Designing a minibinder against a DUF1642 domain containing protein

Target, a DUF1642 domain containing protein: MKKITKEYVKGTKSYKQLTGEVSPTVPGCVAKWFEENKTDLEVSIWRYIYNFDAHEEEPTDFYNFMNSYDNKPVETLIMMQCGYYIEKEVE

Starting binder: MSELLRKLVESIGARDLRKLVKIGVEDPELYEEAKEILKEALINRLKEKLPPENWEDAKETVDKIFDLIDEWVEELREKKAAQ

This is the structural model for those sequences.
């Protein structure tokens, strides 16, 4: 069986950090996007939505995250500001 | 429409916000109603998961996103009116 581990990343907010089950666990593509965009997260979320048709034409794993209701993408990205786990596959 | 609003309350994604923008251009009264429902649902779900210390930051983030969406809708309305 493949082994899955989690790496915790401290949030950017000064308030209480989330850990455990309440903290989101995301794949690496989401973590990468978040880390690249976290300083202007609100603008970045808005811009992604504004350009969603263009992203749909060249879908990435992050696009698939944003396009799935089950992922609750807007809520998840907001919560990542308070800390999150990166899901990693370990061999 | 009521099924659409119910689904949007349960999960808010990029496609839902794009639909909200389309409503904003065509029906400003419905936009304001739908927007407030979505904002409250998102804030409430965040409050369910976050400790109270984080609620103001979460609300501020949601408000800022929707303020940008308001600006987007207003820009589209102005372009339509200038036709």
């Amino acid at each position: 069986m493949k082994k899955i581990t989690k790496e915790y990343v401290k949030g950017t907010k000064s308030y209480k950090q989330l850990t455990g089950e309440v903290s989101p666990t995301v794949p690496g593509c989401v973590a990468k996007w978040f880390e690249e965009n976290k300083t202007d997260l609100e603008v970045s979320i808005w811009r992604y939505i504004y350009n969603f048709d263009a992203h749909e034409e060249e879908p990435t794993d992050f696009y698939n995250f944003m396009n799935s209701y089950d992922n609750k993408p807007v809520e998840t990205l907001i919560m990542m500001q308070c800390g999150y786990y990166i899901e990693k596959e370990v061999e | 429409m009521s099924e659409l609003l119910r689904k949007l309350v349960e999960s808010i994604g990029a496609r839902d916000l794009r639909k909200l923008v389309k409503i904003g251009v065509e029906d400003p009264e419905l936009y304001e109603e739908a927007k407030e429902i979505l904002k409250e649902a998102l804030i409430n779900r965040l409050k369910e998961k976050l400790p109270p210390e984080n609620w103001e930051d979460a609300k501020e983030t949601v408000d800022k996103i929707f303020d940008l969406i308001d600006e987007w809708v207003e820009e589209l309305r102005e372009k339509k009116a200038a036709q």

All structures and effects on binding described here are a prediction model's presumably reasonable guesses, not measurements.

Mutant 1. The starting binder, our first template, receives R18F and E53L. Its Arg18, in helix 2, lies against target Phe52 and forms a salt bridge with Asp53, while its Glu53, in helix 4, grazes target Tyr15 and Lys16. The pair is predicted to be harmless but no improvement, so the template stays. Phe18 rests on target Phe52 and Asp53, and the Leu53 backbone hydrogen-bonds to target Lys16. Aromatic packing may make up for the lost salt bridge.

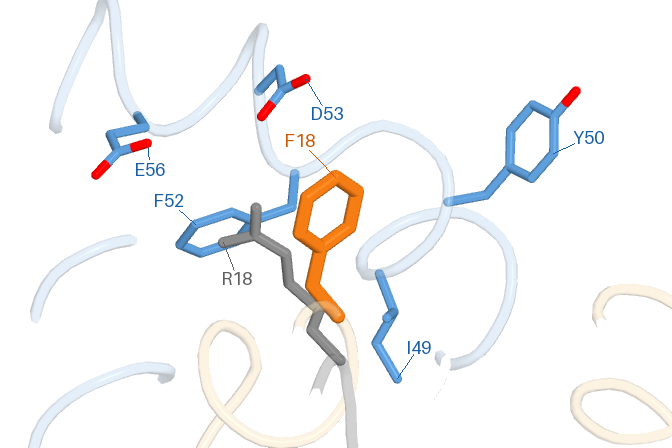
R18F near target Phe52 and Asp53, with the old side chain gray, the new one orange and target residues blue. These views use one predicted model apiece and draw its polar contacts as dashes; the text follows the consensus of the predictions, so the two can differ.

Mutant 2. L42S is combined with E53L. Binder Leu42, in helix 3, leans on target Glu75, and Glu53 sits at the fringe of the interface. This mutant ranks far worse. Ser42 hydrogen-bonds to Glu75 and Leu53 only brushes target Tyr15, while binder Arg15 loses its salt bridge to target Glu56. Since E53L is tolerated in mutant 1, suspicion falls on the loss of leucine's bulk at position 42.

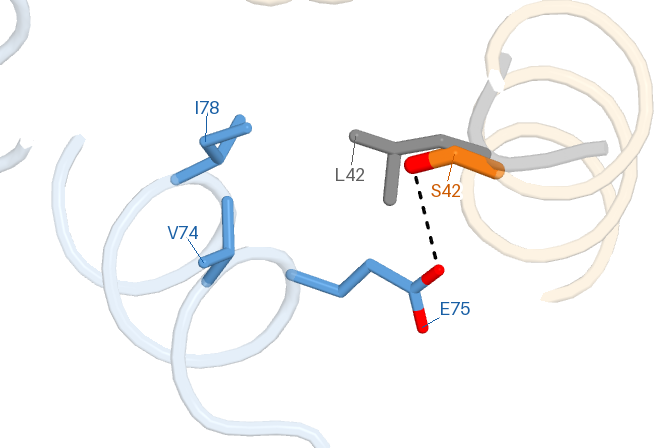
L42S beside target Val74, Glu75 and Ile78.

Mutant 3. L46R and L68M replace two binder leucines. Leu46, in helix 3, contacts target Glu75, Ile78 and Met79; Leu68, in helix 4, contacts target Val43 and Trp46. The modelled interaction gets much weaker. The binder can no longer be placed reliably, so its new contacts are unknown. Forcing a charged arginine onto a largely hydrophobic patch is a plausible cause, although the methionine may contribute.

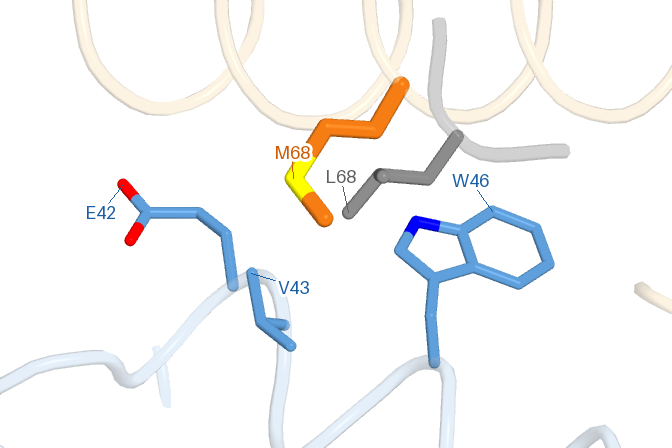
L68M with target Glu42, Val43 and Trp46.

Mutant 4. I12A shortens a binder loop residue that skims target Pro73 and Val74, and R18E reverses the charge facing target Asp53 and Phe52. The ranking hardly moves, and neither mutation is kept. Ala12 retains the light contacts, while Glu18 sits near the like-charged Asp53. The salt bridge therefore seems dispensable, though a new backbone hydrogen bond between binder Ala14 and target Met66 may offset its loss.

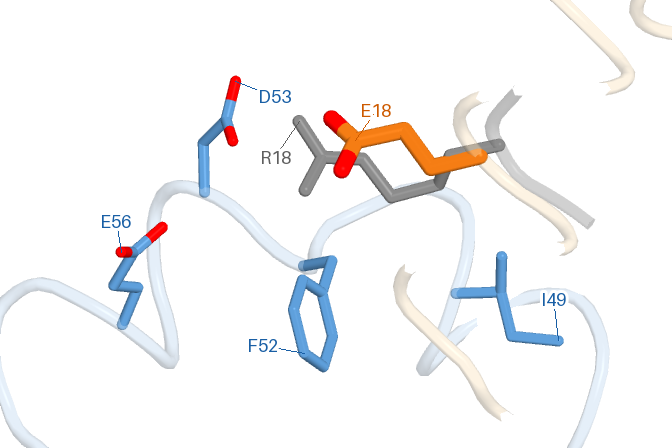
R18E with target Phe52, Asp53 and Glu56.

Mutant 5. I12L and E53M alter two binder residues with only glancing contacts, the first with target Pro73 and Val74, the second with Tyr15 and Lys16. Together they are expected to hurt. Leu12 now settles against target Val74 and Met53 against target Lys16. This added packing does not explain the decline.

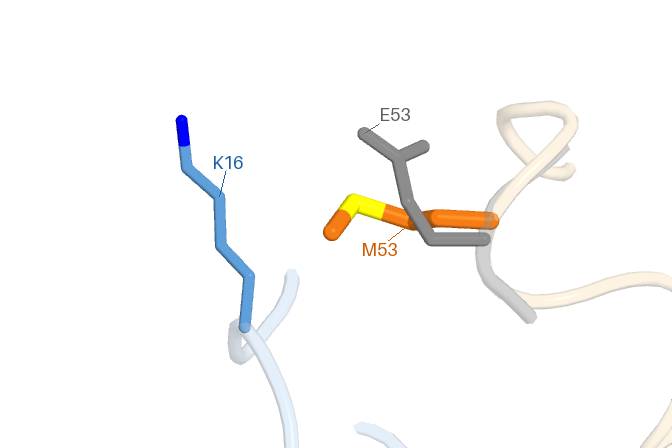
E53M next to target Lys16.

Mutant 6. L5I changes a helix 1 residue with no lasting target contact. T61N changes a helix 4 residue that touches target Glu42 and Ile78 and hydrogen-bonds to Gln81. The mutant ranks better and becomes the template. Asn61 preserves those contacts and adds a hydrogen bond to Glu42, while Ile5 stays out of the interface. An amide can both donate and accept hydrogen bonds, which probably suits these polar neighbours, but the two mutations are not tested separately.

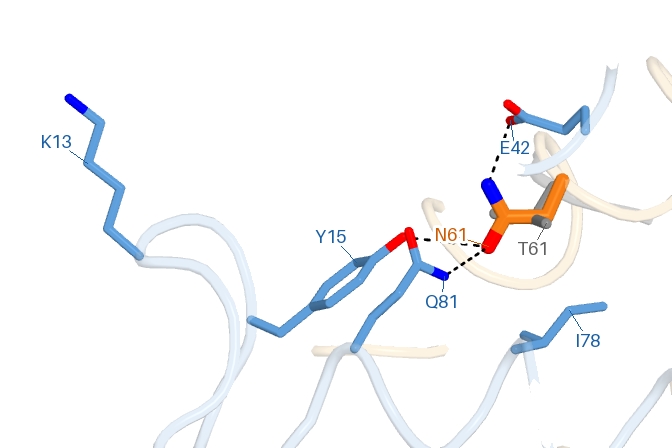
T61N among target Tyr15, Glu42, Ile78 and Gln81.

Mutant 7. E10L and R45P remove two binder charges. Glu10, in helix 1, just reaches target Lys72; Arg45, in helix 3, lies near that lysine and forms a salt bridge with target Glu75. The combination is predicted to be harmful. Leu10 makes no consistent contact, and Pro45 touches Glu75 without pairing with its charge. The missing salt bridge and proline's tendency to disrupt helices are both possible causes.

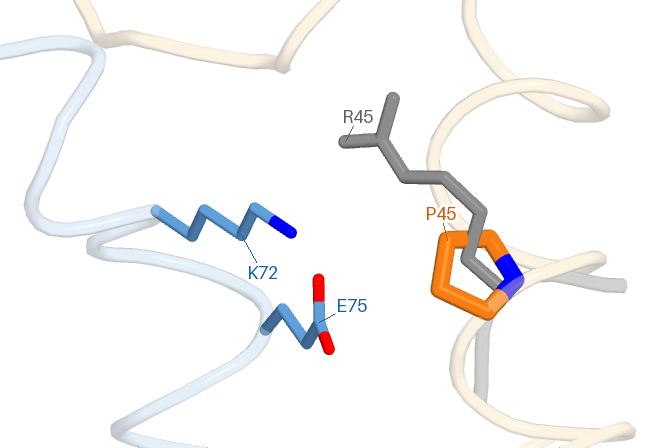
R45P near target Lys72 and Glu75.

Mutant 8. W72L acts alone on a helix 4 tryptophan that covers target Ile49 and Tyr50. The result ranks lower than the template. Leu72 reaches only Tyr50, and binder Arg18 also loses its hold on Ile49. The broad indole ring apparently spans this hydrophobic surface in a way that leucine cannot.

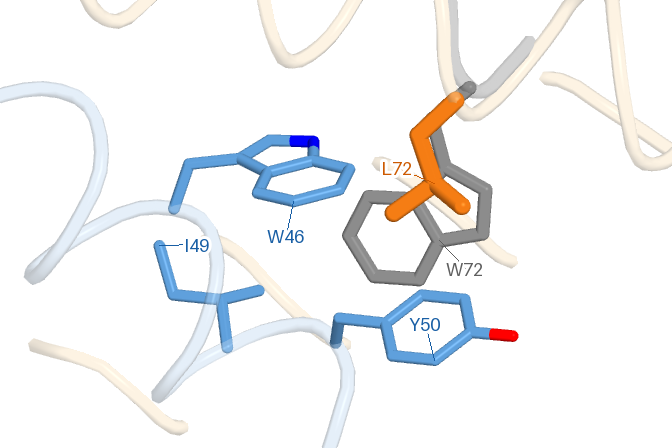
W72L with target Trp46, Ile49 and Tyr50.

Mutant 9. R15E and R18K both fall in helix 2. Binder Arg15 lies on target Phe52, pairs with Glu56 and hydrogen-bonds to Tyr63 and Asn67. Binder Arg18 touches target Ile49 and Phe52, bonds to the backbone of Ile49 and Tyr50, and pairs with Asp53. The modelled interaction weakens. Glu15 keeps only the Phe52 contact, and Lys18 only the salt bridge. Thinning this network probably accounts for the drop, with each mutation's share unknown.

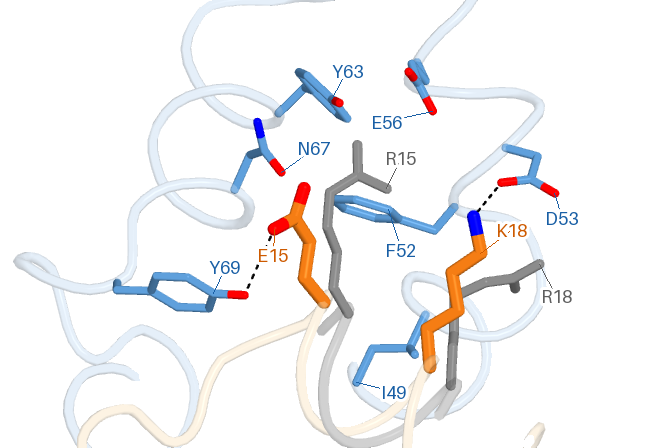
R15E and R18K with target Ile49, Phe52, Asp53, Glu56, Tyr63 and Asn67.

Mutant 10. E60A and L68N modify helix 4, where Glu60 scarcely meets target Glu42 and Leu68 nestles against target Val43 and Trp46. These mutations are expected to hurt badly. Ala60 has no stable contact, Asn68 retains only Trp46, and binder Asn61 loses its hydrogen bonds to target Glu42 and Gln81. A polar amide on a hydrophobic patch is the likelier problem, though E60A cannot be excluded.

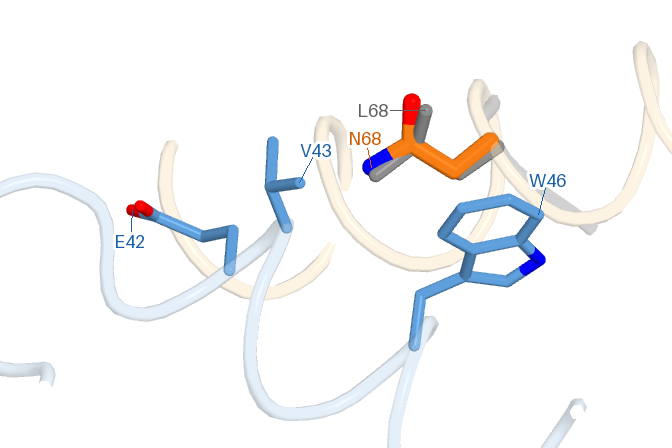
L68N beside target Glu42, Val43 and Trp46.

Mutant 11. D57N swaps an acid for its amide in helix 4, where Asp57 rests against target Tyr15. The mutation is predicted to be helpful and joins L5I and T61N in the template. Asn57 stays on Tyr15, bonds to it through its own backbone, and hydrogen-bonds to the backbone of target Ser14. The backbone of binder Ala58 also bonds to Tyr15. Unlike aspartate, asparagine has a side-chain hydrogen bond donor, which may let it engage this target loop.

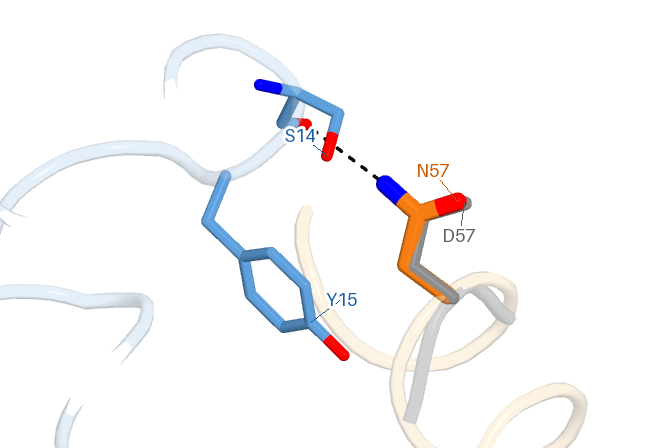
D57N with target Ser14 and Tyr15.

Mutant 12. R15K and L42P are made together. In this template, Arg15 engages target Phe52, Glu56 and Asn67, while Leu42 abuts target Glu75. The mutant ranks far lower. Lys15 lacks the salt bridge and merely skims Phe52 and Asn67, Pro42 hardly reaches Glu75, and binder Leu46 loses target Ile78. Proline may distort helix 3, and lysine may lack the reach and bonding geometry of arginine.

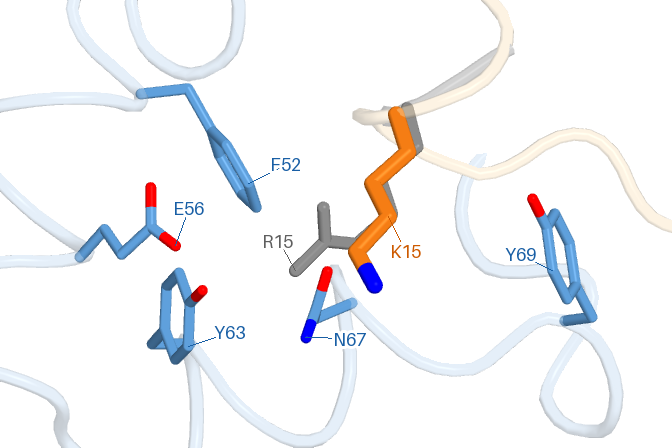
R15K among target Phe52, Glu56 and Asn67.

Mutant 13. I12L is paired with E53D. Binder Ile12 lightly touches target Val74, and binder Glu53 now forms a salt bridge with target Lys16. A weaker modelled interaction results. Leu12 remains a marginal contact, while the shorter aspartate touches Lys16 without the salt bridge. That loss could be responsible, but so could I12L, which also appears in mutant 5.

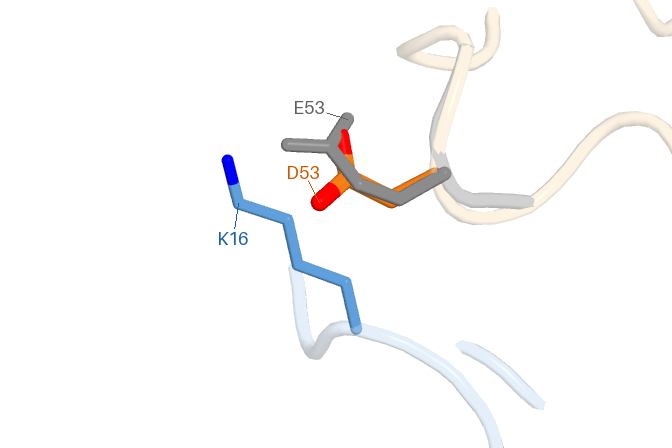
E53D beside target Lys16.

Mutant 14. R18K is now made alone, replacing an arginine that lies across target Ile49 and Phe52 and pairs with Asp53. It is expected to hurt. Lys18 preserves the salt bridge but gives up the packing, so positive charge alone seems insufficient. Lost packing is only a partial explanation, because Glu18 also lacks it and is tolerated alongside I12A in an earlier template.

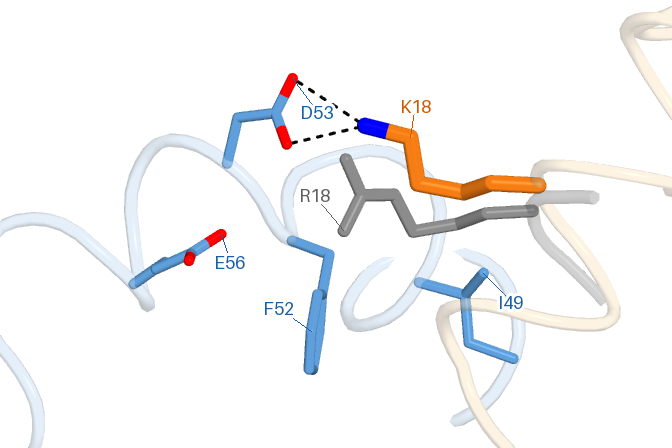
R18K with target Ile49, Phe52 and Asp53.

Mutant 15. R18Y replaces the same arginine, with its contacts to target Ile49, Phe52 and Asp53, while E60K reverses a binder charge at the edge of target Glu42. This mutant ranks higher, and both mutations enter the template. Tyr18 lies against Phe52 and hydrogen-bonds to Asp53, whereas Lys60 still only grazes Glu42. Binder Ser11 and Ala14 gain hydrogen bonds to the target backbone at Asn71 and Met66, respectively. Tyrosine's ring and hydroxyl plausibly suit its two partners, but Lys60 may also contribute by relieving repulsion from Glu42.

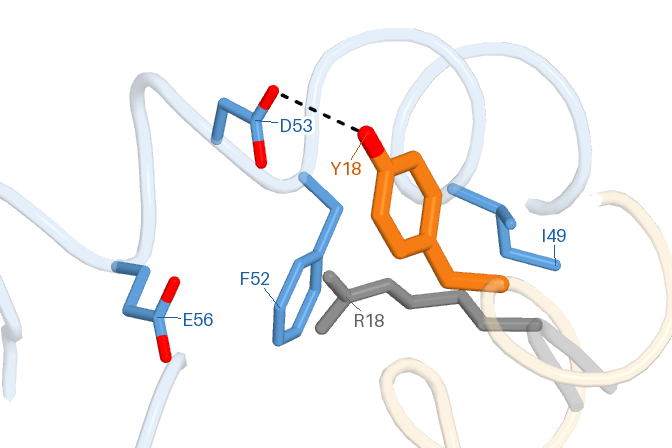
R18Y with target Ile49, Phe52 and Asp53.

Mutant 16. A14S and R45L affect helices 2 and 3. Binder Ala14 fits against target Tyr48, Phe52 and Met66, while binder Arg45 touches target Lys72 and pairs with Glu75. The pair is predicted to be very harmful. Ser14 contacts target Asn67 instead and loses the backbone bond to Met66, and Leu45 scarcely meets Glu75. A hydroxyl may fit poorly in alanine's hydrophobic niche, and the lost salt bridge may also matter. The template is unchanged.

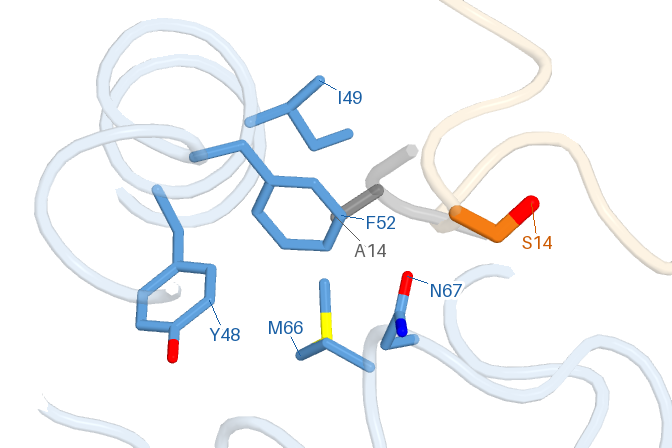
A14S among target Tyr48, Phe52, Met66 and Asn67.

The best design is mutant 15, which carries L5I, R18Y, D57N, E60K and T61N. It ranks far better than the starting binder, and its interface is predicted with confidence.

Final binder: MSELIRKLVESIGARDLYKLVKIGVEDPELYEEAKEILKEALINRLKEKLPPENWENAKKNVDKIFDLIDEWVEELREKKAAQ

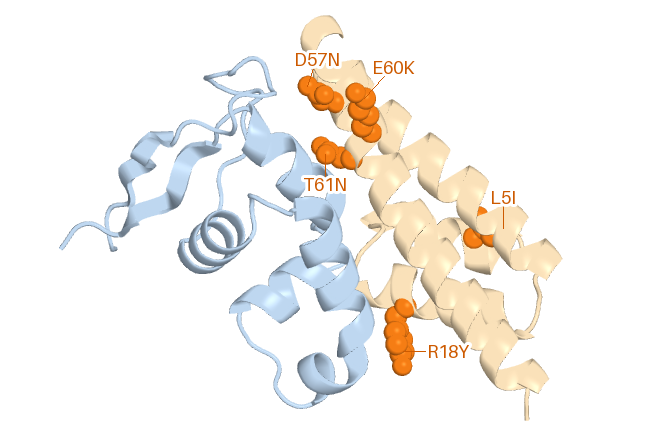
The final complex, with the target pale blue, the binder pale orange and side chains that differ from the start as orange spheres.

Against this target, the predictions favor a binder with extensive hydrophobic contacts. These are a small Ala14 against target Tyr48, Phe52 and Met66; Leu46 on target Ile78 and Met79; Leu68 on target Val43 and Trp46; and a large aromatic Trp72 across target Ile49 and Tyr50. Binder Leu42 adds packing against target Glu75. Of these, only Trp72 is supported by a single mutation.

The favored polar contacts come from binder Asn57, at target Ser14 and Tyr15, and binder Asn61, at target Glu42 and Gln81. Binder Arg15, Arg45 and Glu53 supply salt bridges to target Glu56, Glu75 and Lys16, respectively. At binder position 18, tyrosine is favored when accompanied by Lys60.

The predictions disfavor lysine at binder position 18 and leucine at 72. Less certainly, because the mutations come in pairs, they disfavor proline in helix 3, polar or charged side chains at 14, 42, 46 and 68, leucine at 12, and replacing Arg15 or Arg45.